Nanobody variants against an ABM domain-containing protein

The target is an ABM domain-containing protein from Bacteroidota: MKNLKTDKIITLAELTIHPEFVEEVLPLANDTRKHILLEEGCESFSLLRKTDNPNVLVIFATYTSKQTYEWHLEQEYVKQFFAFLEGKLTEKPRMSYLGEL

The starting nanobody, numbered sequentially rather than by an antibody scheme: EVQLVESGGGVVQPGGSLRLSCAASGFTFDVYVMYWYRQAAGIERELIARIDDDEDTYYVDSVKGRFTISRDNSENTMYLQMNSLRAEDTGLYYCAAQFVVFGILVTPPYWGQGTLVTVSS

Modelled complex:
């Protein structure tokens, strides 16, 4: 039986940003990452972009529990980043929740 | 420029049906949660139905089983099918739209101008 924090939250998110906006999103995304890495409930947070489509930001992150993940989503720096994306996405953001094998 | 335009209101008898439409433009419709509100004379505007970007729905108890909210993302349009109408359903019906990312509502709603529904014998 796997006994690795069964309530741990592991996310893979893709944000597809309109090409004319992607470069202005990157500084805010990185500043937001810096705040997130200070969260007690954030075990890891990788801010990535696809090399073959650099307009797609990829976020791979791990939170200690559903509660710490939900707390994370309520932070003003997270909400400000999401609000900044209004009008700048070309498609619906994609979210995947992952489990360790 | 963001626009929400309601249509389909009118005068119907009790027990009748209407279908309201909300045509949206000026934003990427798929990333918005959509709402129907109604406002009767002398009463605050109240939420009656919501449809999320993933098409999950919510209804207030007074309309459950009678009203059906739906969306057609290819036509940038939301609908409200209203059946078994009652006199208390009379009011001005507004659509509203709110930007959402990963299930988080991040901005205040945009509002339409409203369409009038009158249920009278």
């Amino acid at each position: 039986m796997k006994n690795l924090k069964t309530d741990k939250i592991i996310t893979l998110a893709e944000l597809t940003i309109h090409p004319e906006f992607v470069e202005e999103v990157l500084p805010l995304a990185n500043d937001t990452r810096k705040h997130i890495l200070l969260e007690e409930g954030c075990e890891s947070f990788s801010l990535l972009r696809k090399t073959d489509n650099p307009n797609v930001l990829v976020i791979f992150a791990t939170y200690t529990s559903k509660q710490t993940y939900e707390w994370h989503l309520e932070q003003e720096y997270v909400k400000q980043f999401f609000a900044f994306l209004e009008g700048k996405l070309t498609e619906k953001p994609r979210m995947s929740y992952l489990g360790e094998l | 420029e963001v626009q929400l335009v309601e249509s389909g209101g009118g005068v119907v008898q009790p027990g009748g049906s209407l279908r309201l439409s909300c045509a949206a433009s000026g934003f990427t419709f798929d990333v918005y949660v959509m709402y129907w509100y109604r406002q009767a004379a002398g009463i605050e505007r109240e939420l009656i139905a919501r449809i999320d970007d993933d098409e999950d729905t919510y209804y207030v108890d007074s309309v459950k089983g009678r009203f059906t909210i739906s969306r057609d993302n290819s036509e940038n349009t939301m609908y409200l099918q209203m059946n078994s109408l009652r006199a208390e359903d009379t009011g001005l019906y507004y659509c509203a739209a709110q930007f959402v990312v990963f299930g988080i509502l991040v901005t205040p709603p945009y509002w339409g101008q409203g369409t009038l529904v009158t249920v009278s014998s």

All structures and outcomes described here come from computation, not from measurement.

1. The first mutant carries D53I, in the nanobody's CDR2. D53 lies against K92 in a target loop, making both a salt bridge and a backbone hydrogen bond with it. The mutant ranks far lower than the start, which remains the working design. No reliable binding pose emerges, probably because isoleucine leaves the lysine without one of its charged partners.

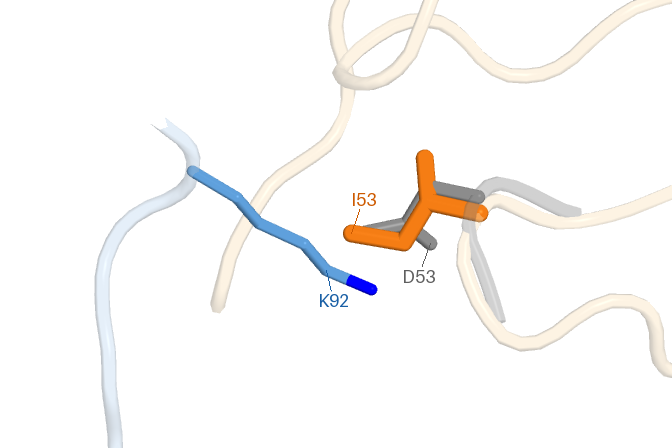
D53I beside target K92, with the mutant laid onto the earlier pose; the old side chain is gray, the new one orange and the target residue blue. The close-ups each come from a single predicted structure, whose polar contacts are dashed; the text follows the consensus of the predictions, so the two can differ.

2. V106I lengthens a CDR3 side chain that rests on the target's helical residues F82 and A83. The change is predicted to be severely damaging and is dropped. The nanobody can no longer be placed with confidence. One extra carbon may be too much against this helix, though there are no dependable contacts to confirm that.

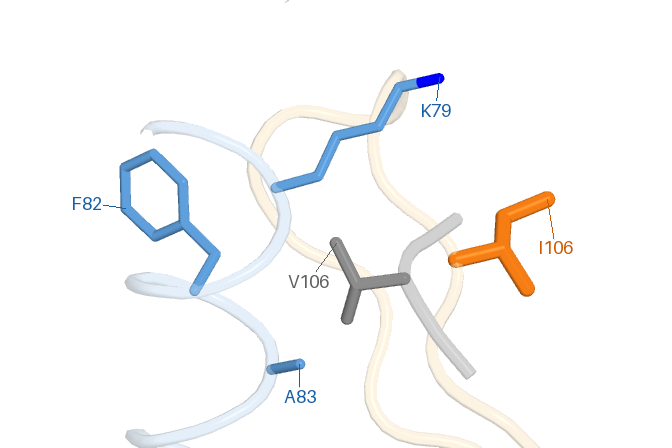
V106I with target residues K79, F82 and A83.

3. This mutant combines D54N, F99Y, I104L and Y110F. In CDR2, D54 forms a salt bridge with target K92. In CDR3, F99 touches target L85, E86 and L89, I104 touches L73 and F82, and Y110 hydrogen-bonds to E86. The combination ranks far lower and yields no trustworthy pose. Each change is chemically modest, but together they remove a charge and a hydrogen-bonding hydroxyl and reshape hydrophobic contacts. Any of these could be responsible.

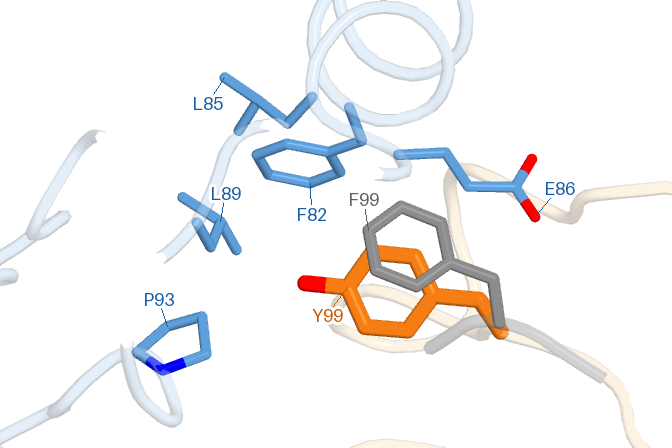
F99Y, laid onto the earlier pose, with target F82, L85, E86, L89 and P93.

4. T28V, D54Y, F99Y and V101W come together. T28 in CDR1 only grazes target L89, D54 pairs with K92, F99 covers L85, E86 and L89, and V101 in CDR3 meets F82. Heavy damage is predicted, and the complex has no well-defined arrangement. Lost charge pairing and crowding by larger rings are both plausible causes.

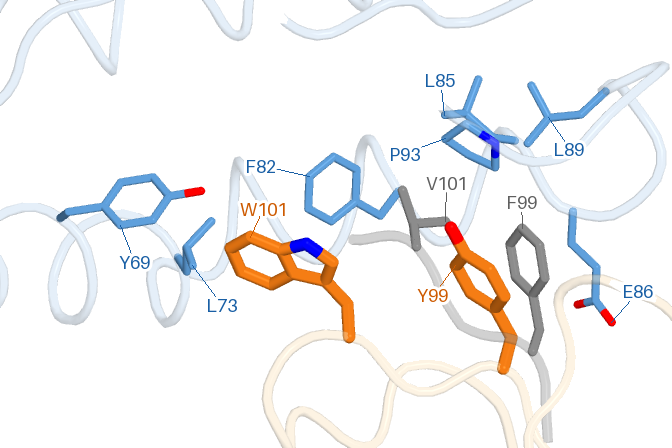
F99Y and V101W, laid onto the earlier pose, with target Y69, L73, F82, L85, E86, L89 and P93.

5. The changes here are Y32N, D54W, I104Y and T107H. Y32 in CDR1 hydrogen-bonds to target E86, which T107 in CDR3 just brushes; D54 pairs with K92, and I104 sits against L73 and F82. This mutant ranks far below the working design, with no credible pose. It may suffer from disturbing the polar contacts to E86 and K92 at once, but no single change can be blamed.

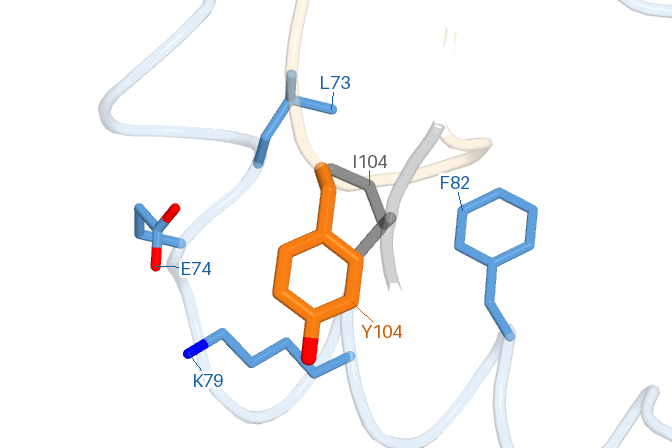
I104Y with target L73, E74, K79 and F82.

6. V31F puts an aromatic ring in CDR1, where valine touches target K92. The mutant ranks higher and becomes the working design. F31 keeps the K92 contact and also reaches L89 and E91. The larger side chain probably helps by covering more of this target loop, including the nonpolar stems of its charged residues.

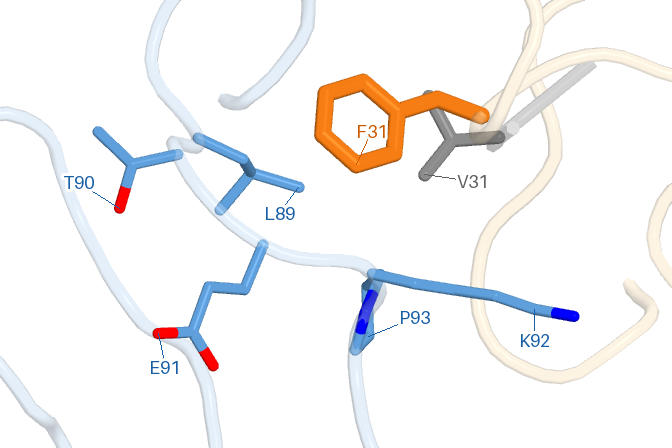
V31F with target residues L89 through P93.

7. Y58D replaces a CDR2 tyrosine that has no lasting contact with the target. The ranking is essentially unchanged, so the working design keeps Y58. The aspartate does not engage the target either, which presumably explains why so different a side chain is tolerated.

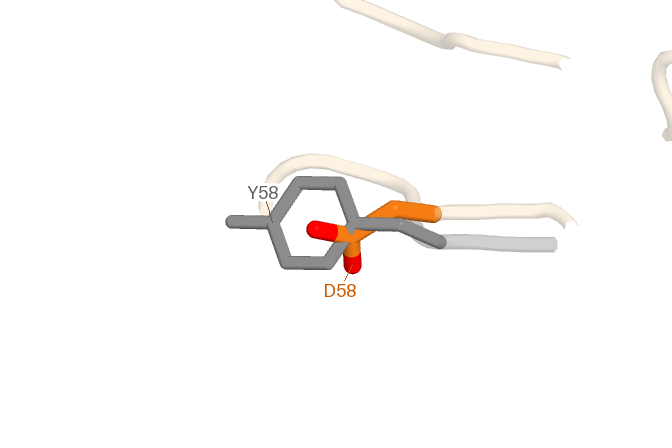
Y58D, with no target residue near enough to draw.

8. V101D introduces a carboxylate in CDR3, where the working design's valine touches target F82 and P93. The prediction is strongly damaging, and no convincing pose remains. A phenyl ring and a proline offer a charge little in return for the water it must shed, so this site likely needs a nonpolar side chain.

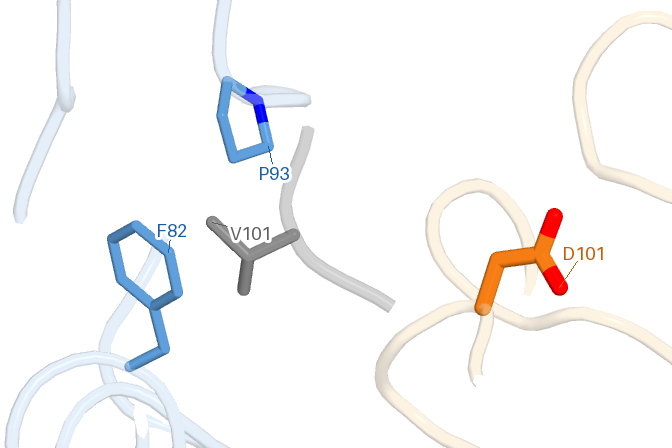
V101D, laid onto the earlier pose, with target F82 and P93.

9. L105I exchanges leucine for its isomer at a CDR3 position with no consistent target contact. It is predicted to be advantageous and joins the working design. I105 makes no consistent contact either, so the contacts do not explain the gain. Branching nearer the backbone might steady the loop between its neighbors I104 and V106.

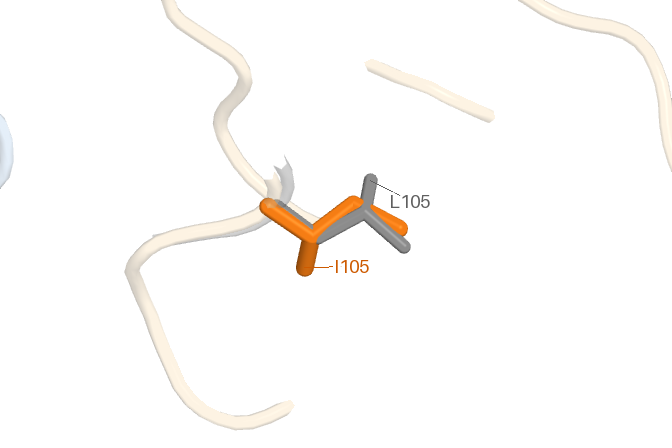
L105I, with no target residue close enough to be shown.

10. This mutant carries F29I and F31M in CDR1, with D56N and Y58D in CDR2. Of the old residues, only F31 regularly touches the target, at L89, E91 and K92. The mutant ranks higher, and all four changes are carried forward. M31 covers the same target residues, the other three positions stay out of contact, and the nanobody's I104 now also reaches target K79. A small adjustment of the loops could account for the gain. It cannot be assigned to one change, and Y58D alone made little difference earlier.

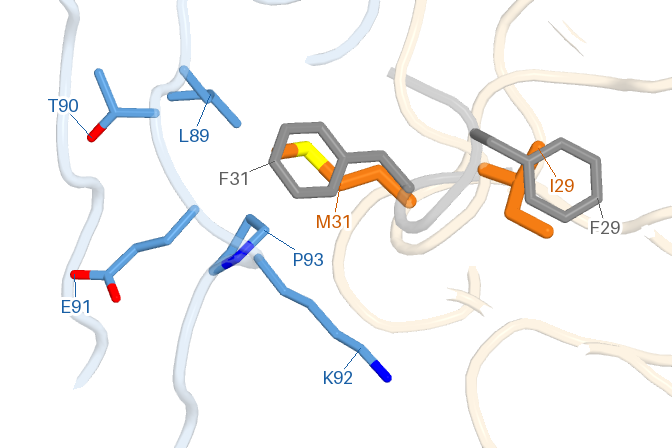
F31M and F29I with target residues L89 through P93.

11. I104P places a proline in CDR3, where isoleucine lies against target L73, K79 and F82. It ranks far lower than the working design. The nanobody adopts a different pose, in which P104 has no sustained contact with the target. Proline has less reach and restricts the backbone, so it probably both gives up the helical surface and reshapes the loop.

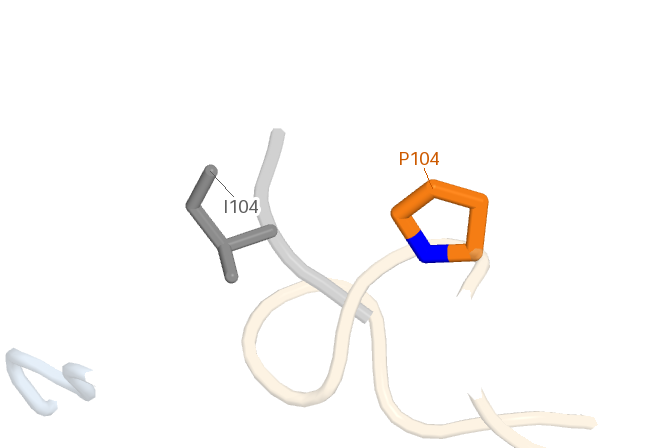
I104P, with the earlier nanobody laid onto the new pose and no target residue near enough to draw.

12. D30L replaces a CDR1 aspartate that only skims target K92. The change is predicted to be tolerated, with no clear gain, and is not kept. L30 does settle against the lysine. The added nonpolar contact may simply offset the loss of a weak charge attraction.

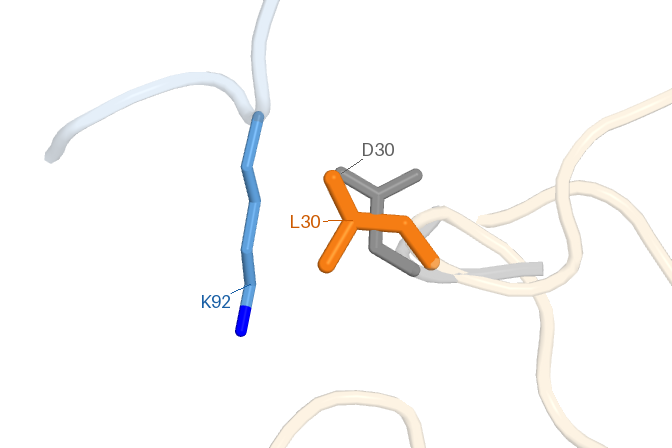
D30L beside target K92.

13. M31W, F102W, I104M and V106W are made together. M31 touches target L89, E91 and K92, while F102 in CDR3 nestles among the strand residues A13, L15, R94 and M95, along with F82 and P93. I104 and V106 share target K79 and F82, with I104 also on L73 and V106 on A83. The set is predicted to be severely damaging. Yet W31 adds target T90, W102 keeps its neighbors and hydrogen-bonds to the R94 backbone, and the nanobody's T107 gains A83. Meanwhile M104 retains only L73, and W106 trades A83 for V78. A poorer fit along the helix may outweigh the additions, although the changes are not separated here.

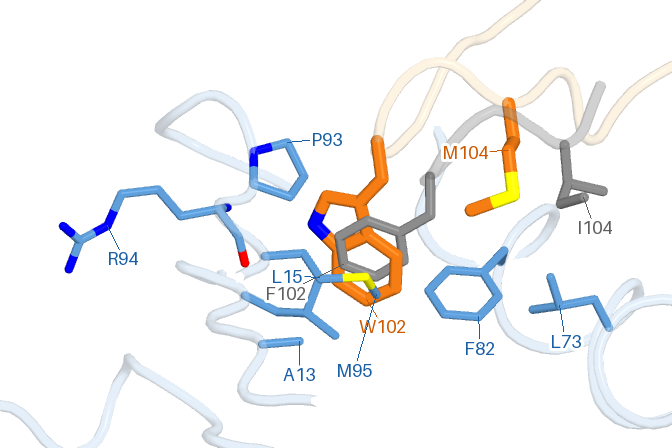
F102W and I104M with target A13, L15, L73, F82, P93, R94 and M95.

14. Here M31F accompanies the CDR3 changes V100K, V101I and P108H. M31 lies on target L89, E91 and K92, and V101 on F82; V100 and P108 have no regular partner on the target. The ranking falls far below that of the working design. F31 keeps the same contacts, I101 adds target L85 and P93, and K100 and H108 remain unengaged. Elsewhere, the nanobody's F102 loses R94, and both I104 and V106 lose K79. That pattern suggests a shifted CDR3, a likelier cause than F31, which served well earlier.

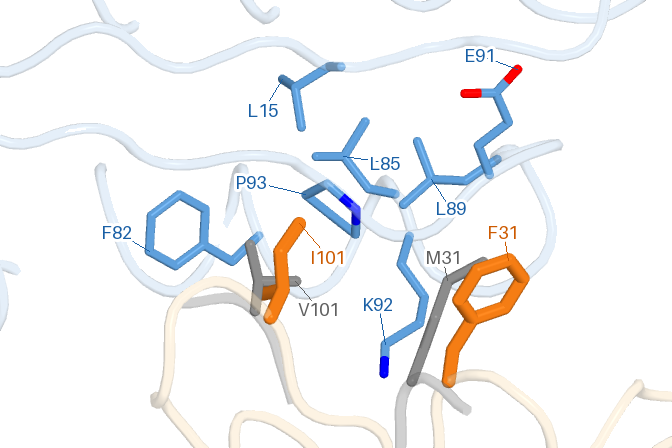
M31F and V101I with target L15, F82, L85, L89, E91, K92 and P93.

15. D53I is now made in the current working design, where D53 still lies against target K92 with its salt bridge and backbone hydrogen bond. The mutant ranks lower, though the drop is smaller than in the starting background. This time a pose survives: I53 touches K92 but makes neither polar interaction, and I104 and V106 slip off target K79. Nonpolar contact alone appears to be a poor substitute for the aspartate.

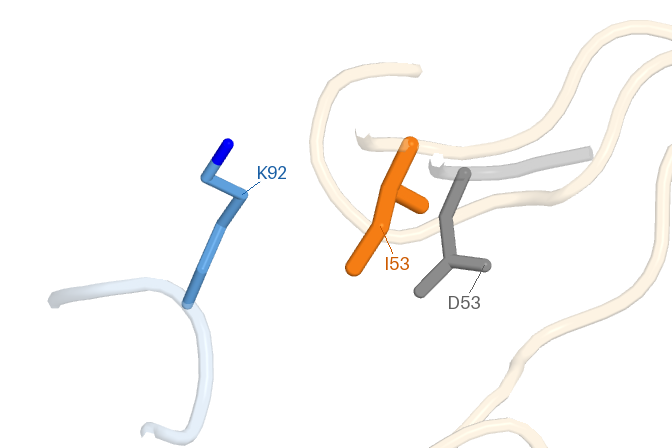
D53I next to target K92.

16. I104K puts a positive charge where isoleucine meets target L73, K79 and F82. It ranks about level with the working design, which keeps I104. K104 holds on to L73 and F82, loses K79 and forms a salt bridge with target E74. Unlike proline, lysine can presumably lay its carbon chain across the hydrophobic surface, while its tip finds an acidic partner.

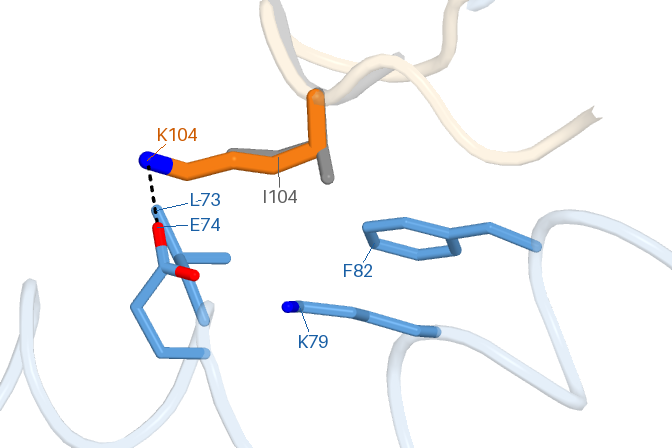
I104K with target L73, E74, K79 and F82.

17. This mutant combines D53A, V101K, F102W and T107H. D53 pairs with target K92, V101 touches F82, F102 sits between F82 and the strands, and T107 lightly contacts E86. Together the changes are predicted to be highly damaging, and the pose becomes uncertain. Removing the D53 carboxylate and putting a charge at 101 both resemble single changes that ranked lower, so either could contribute.

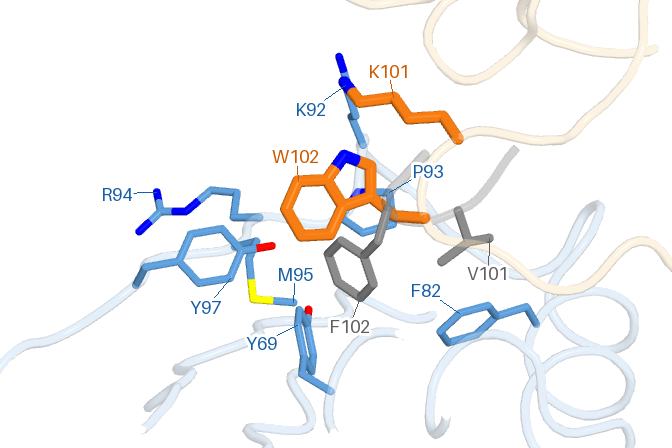
F102W and V101K, laid onto the earlier pose, with target Y69, F82, K92, P93, R94, M95 and Y97.

18. D53F and D54K are joined by F99L and F102I. Both aspartates form salt bridges with target K92, F99 rests on L85 and E86, and F102 contacts A13, L15, F82 and P93 through M95. The mutant ranks far lower and cannot be reliably positioned. Likely reasons are that K92 would face a like charge in place of its acidic partners, and that the smaller CDR3 side chains would fill their sites less well.

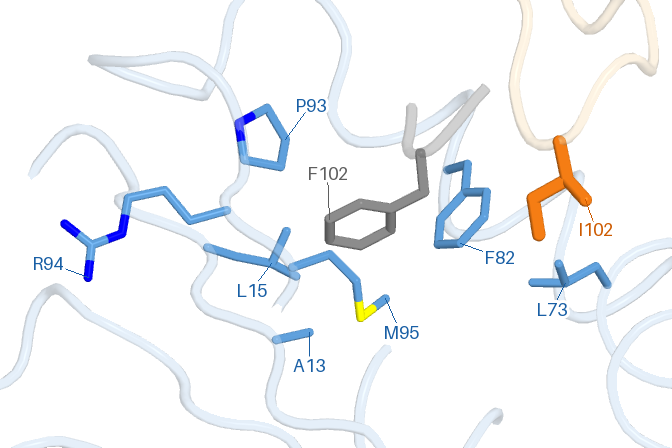
F102I, laid onto the earlier pose, with target A13, L15, L73, F82, P93, R94 and M95.

The best design of the series is mutant 10, which ranks far higher than the start and has a confidently predicted interface. It differs from the start by F29I, V31M, D56N, Y58D and L105I.

Its sequence is: EVQLVESGGGVVQPGGSLRLSCAASGFTIDMYVMYWYRQAAGIERELIARIDDDENTDYVDSVKGRFTISRDNSENTMYLQMNSLRAEDTGLYYCAAQFVVFGIIVTPPYWGQGTLVTVSS

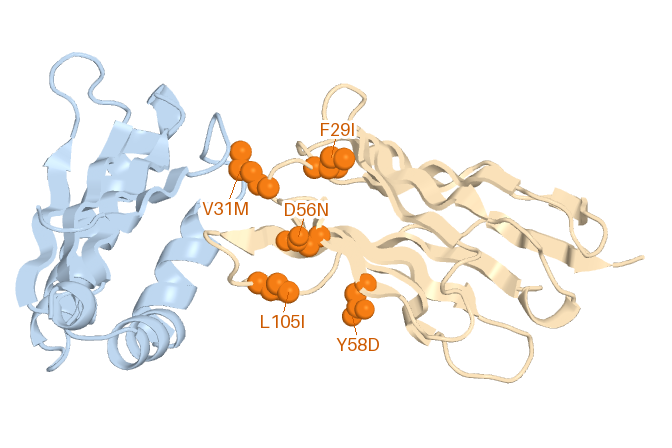
The whole final complex, with the target pale blue, the nanobody pale orange and the side chains that differ from the start as orange spheres.

Against this target, the predictions favor a closely fitted, hydrophobic CDR3 around target F82. The nanobody's F102 reaches the strands, F99 covers L85 and E86, and V101, I104 and V106 gather around F82 itself. Valine is the preferred residue among those tried at 101 and 106, while 104 accepts isoleucine or a lysine that can reach target E74. Positions 99 and 102 are only changed in combinations, so the case for phenylalanine there is less direct.

Around this core, the favored design meets target K92 with D53 and D54, and target E86 with the hydroxyls of Y32 and Y110; of these, only D53 is tested alone. At position 31, a larger hydrophobic residue such as phenylalanine or methionine covers the target loop from L89 to K92. Positions without direct contact, such as 105, can matter too. The predictions argue against removing the D53 carboxylate, placing a charge at 101 or a proline at 104, and enlarging 106. They also disfavor changing several core residues at once, even when the new side chains touch more of the target.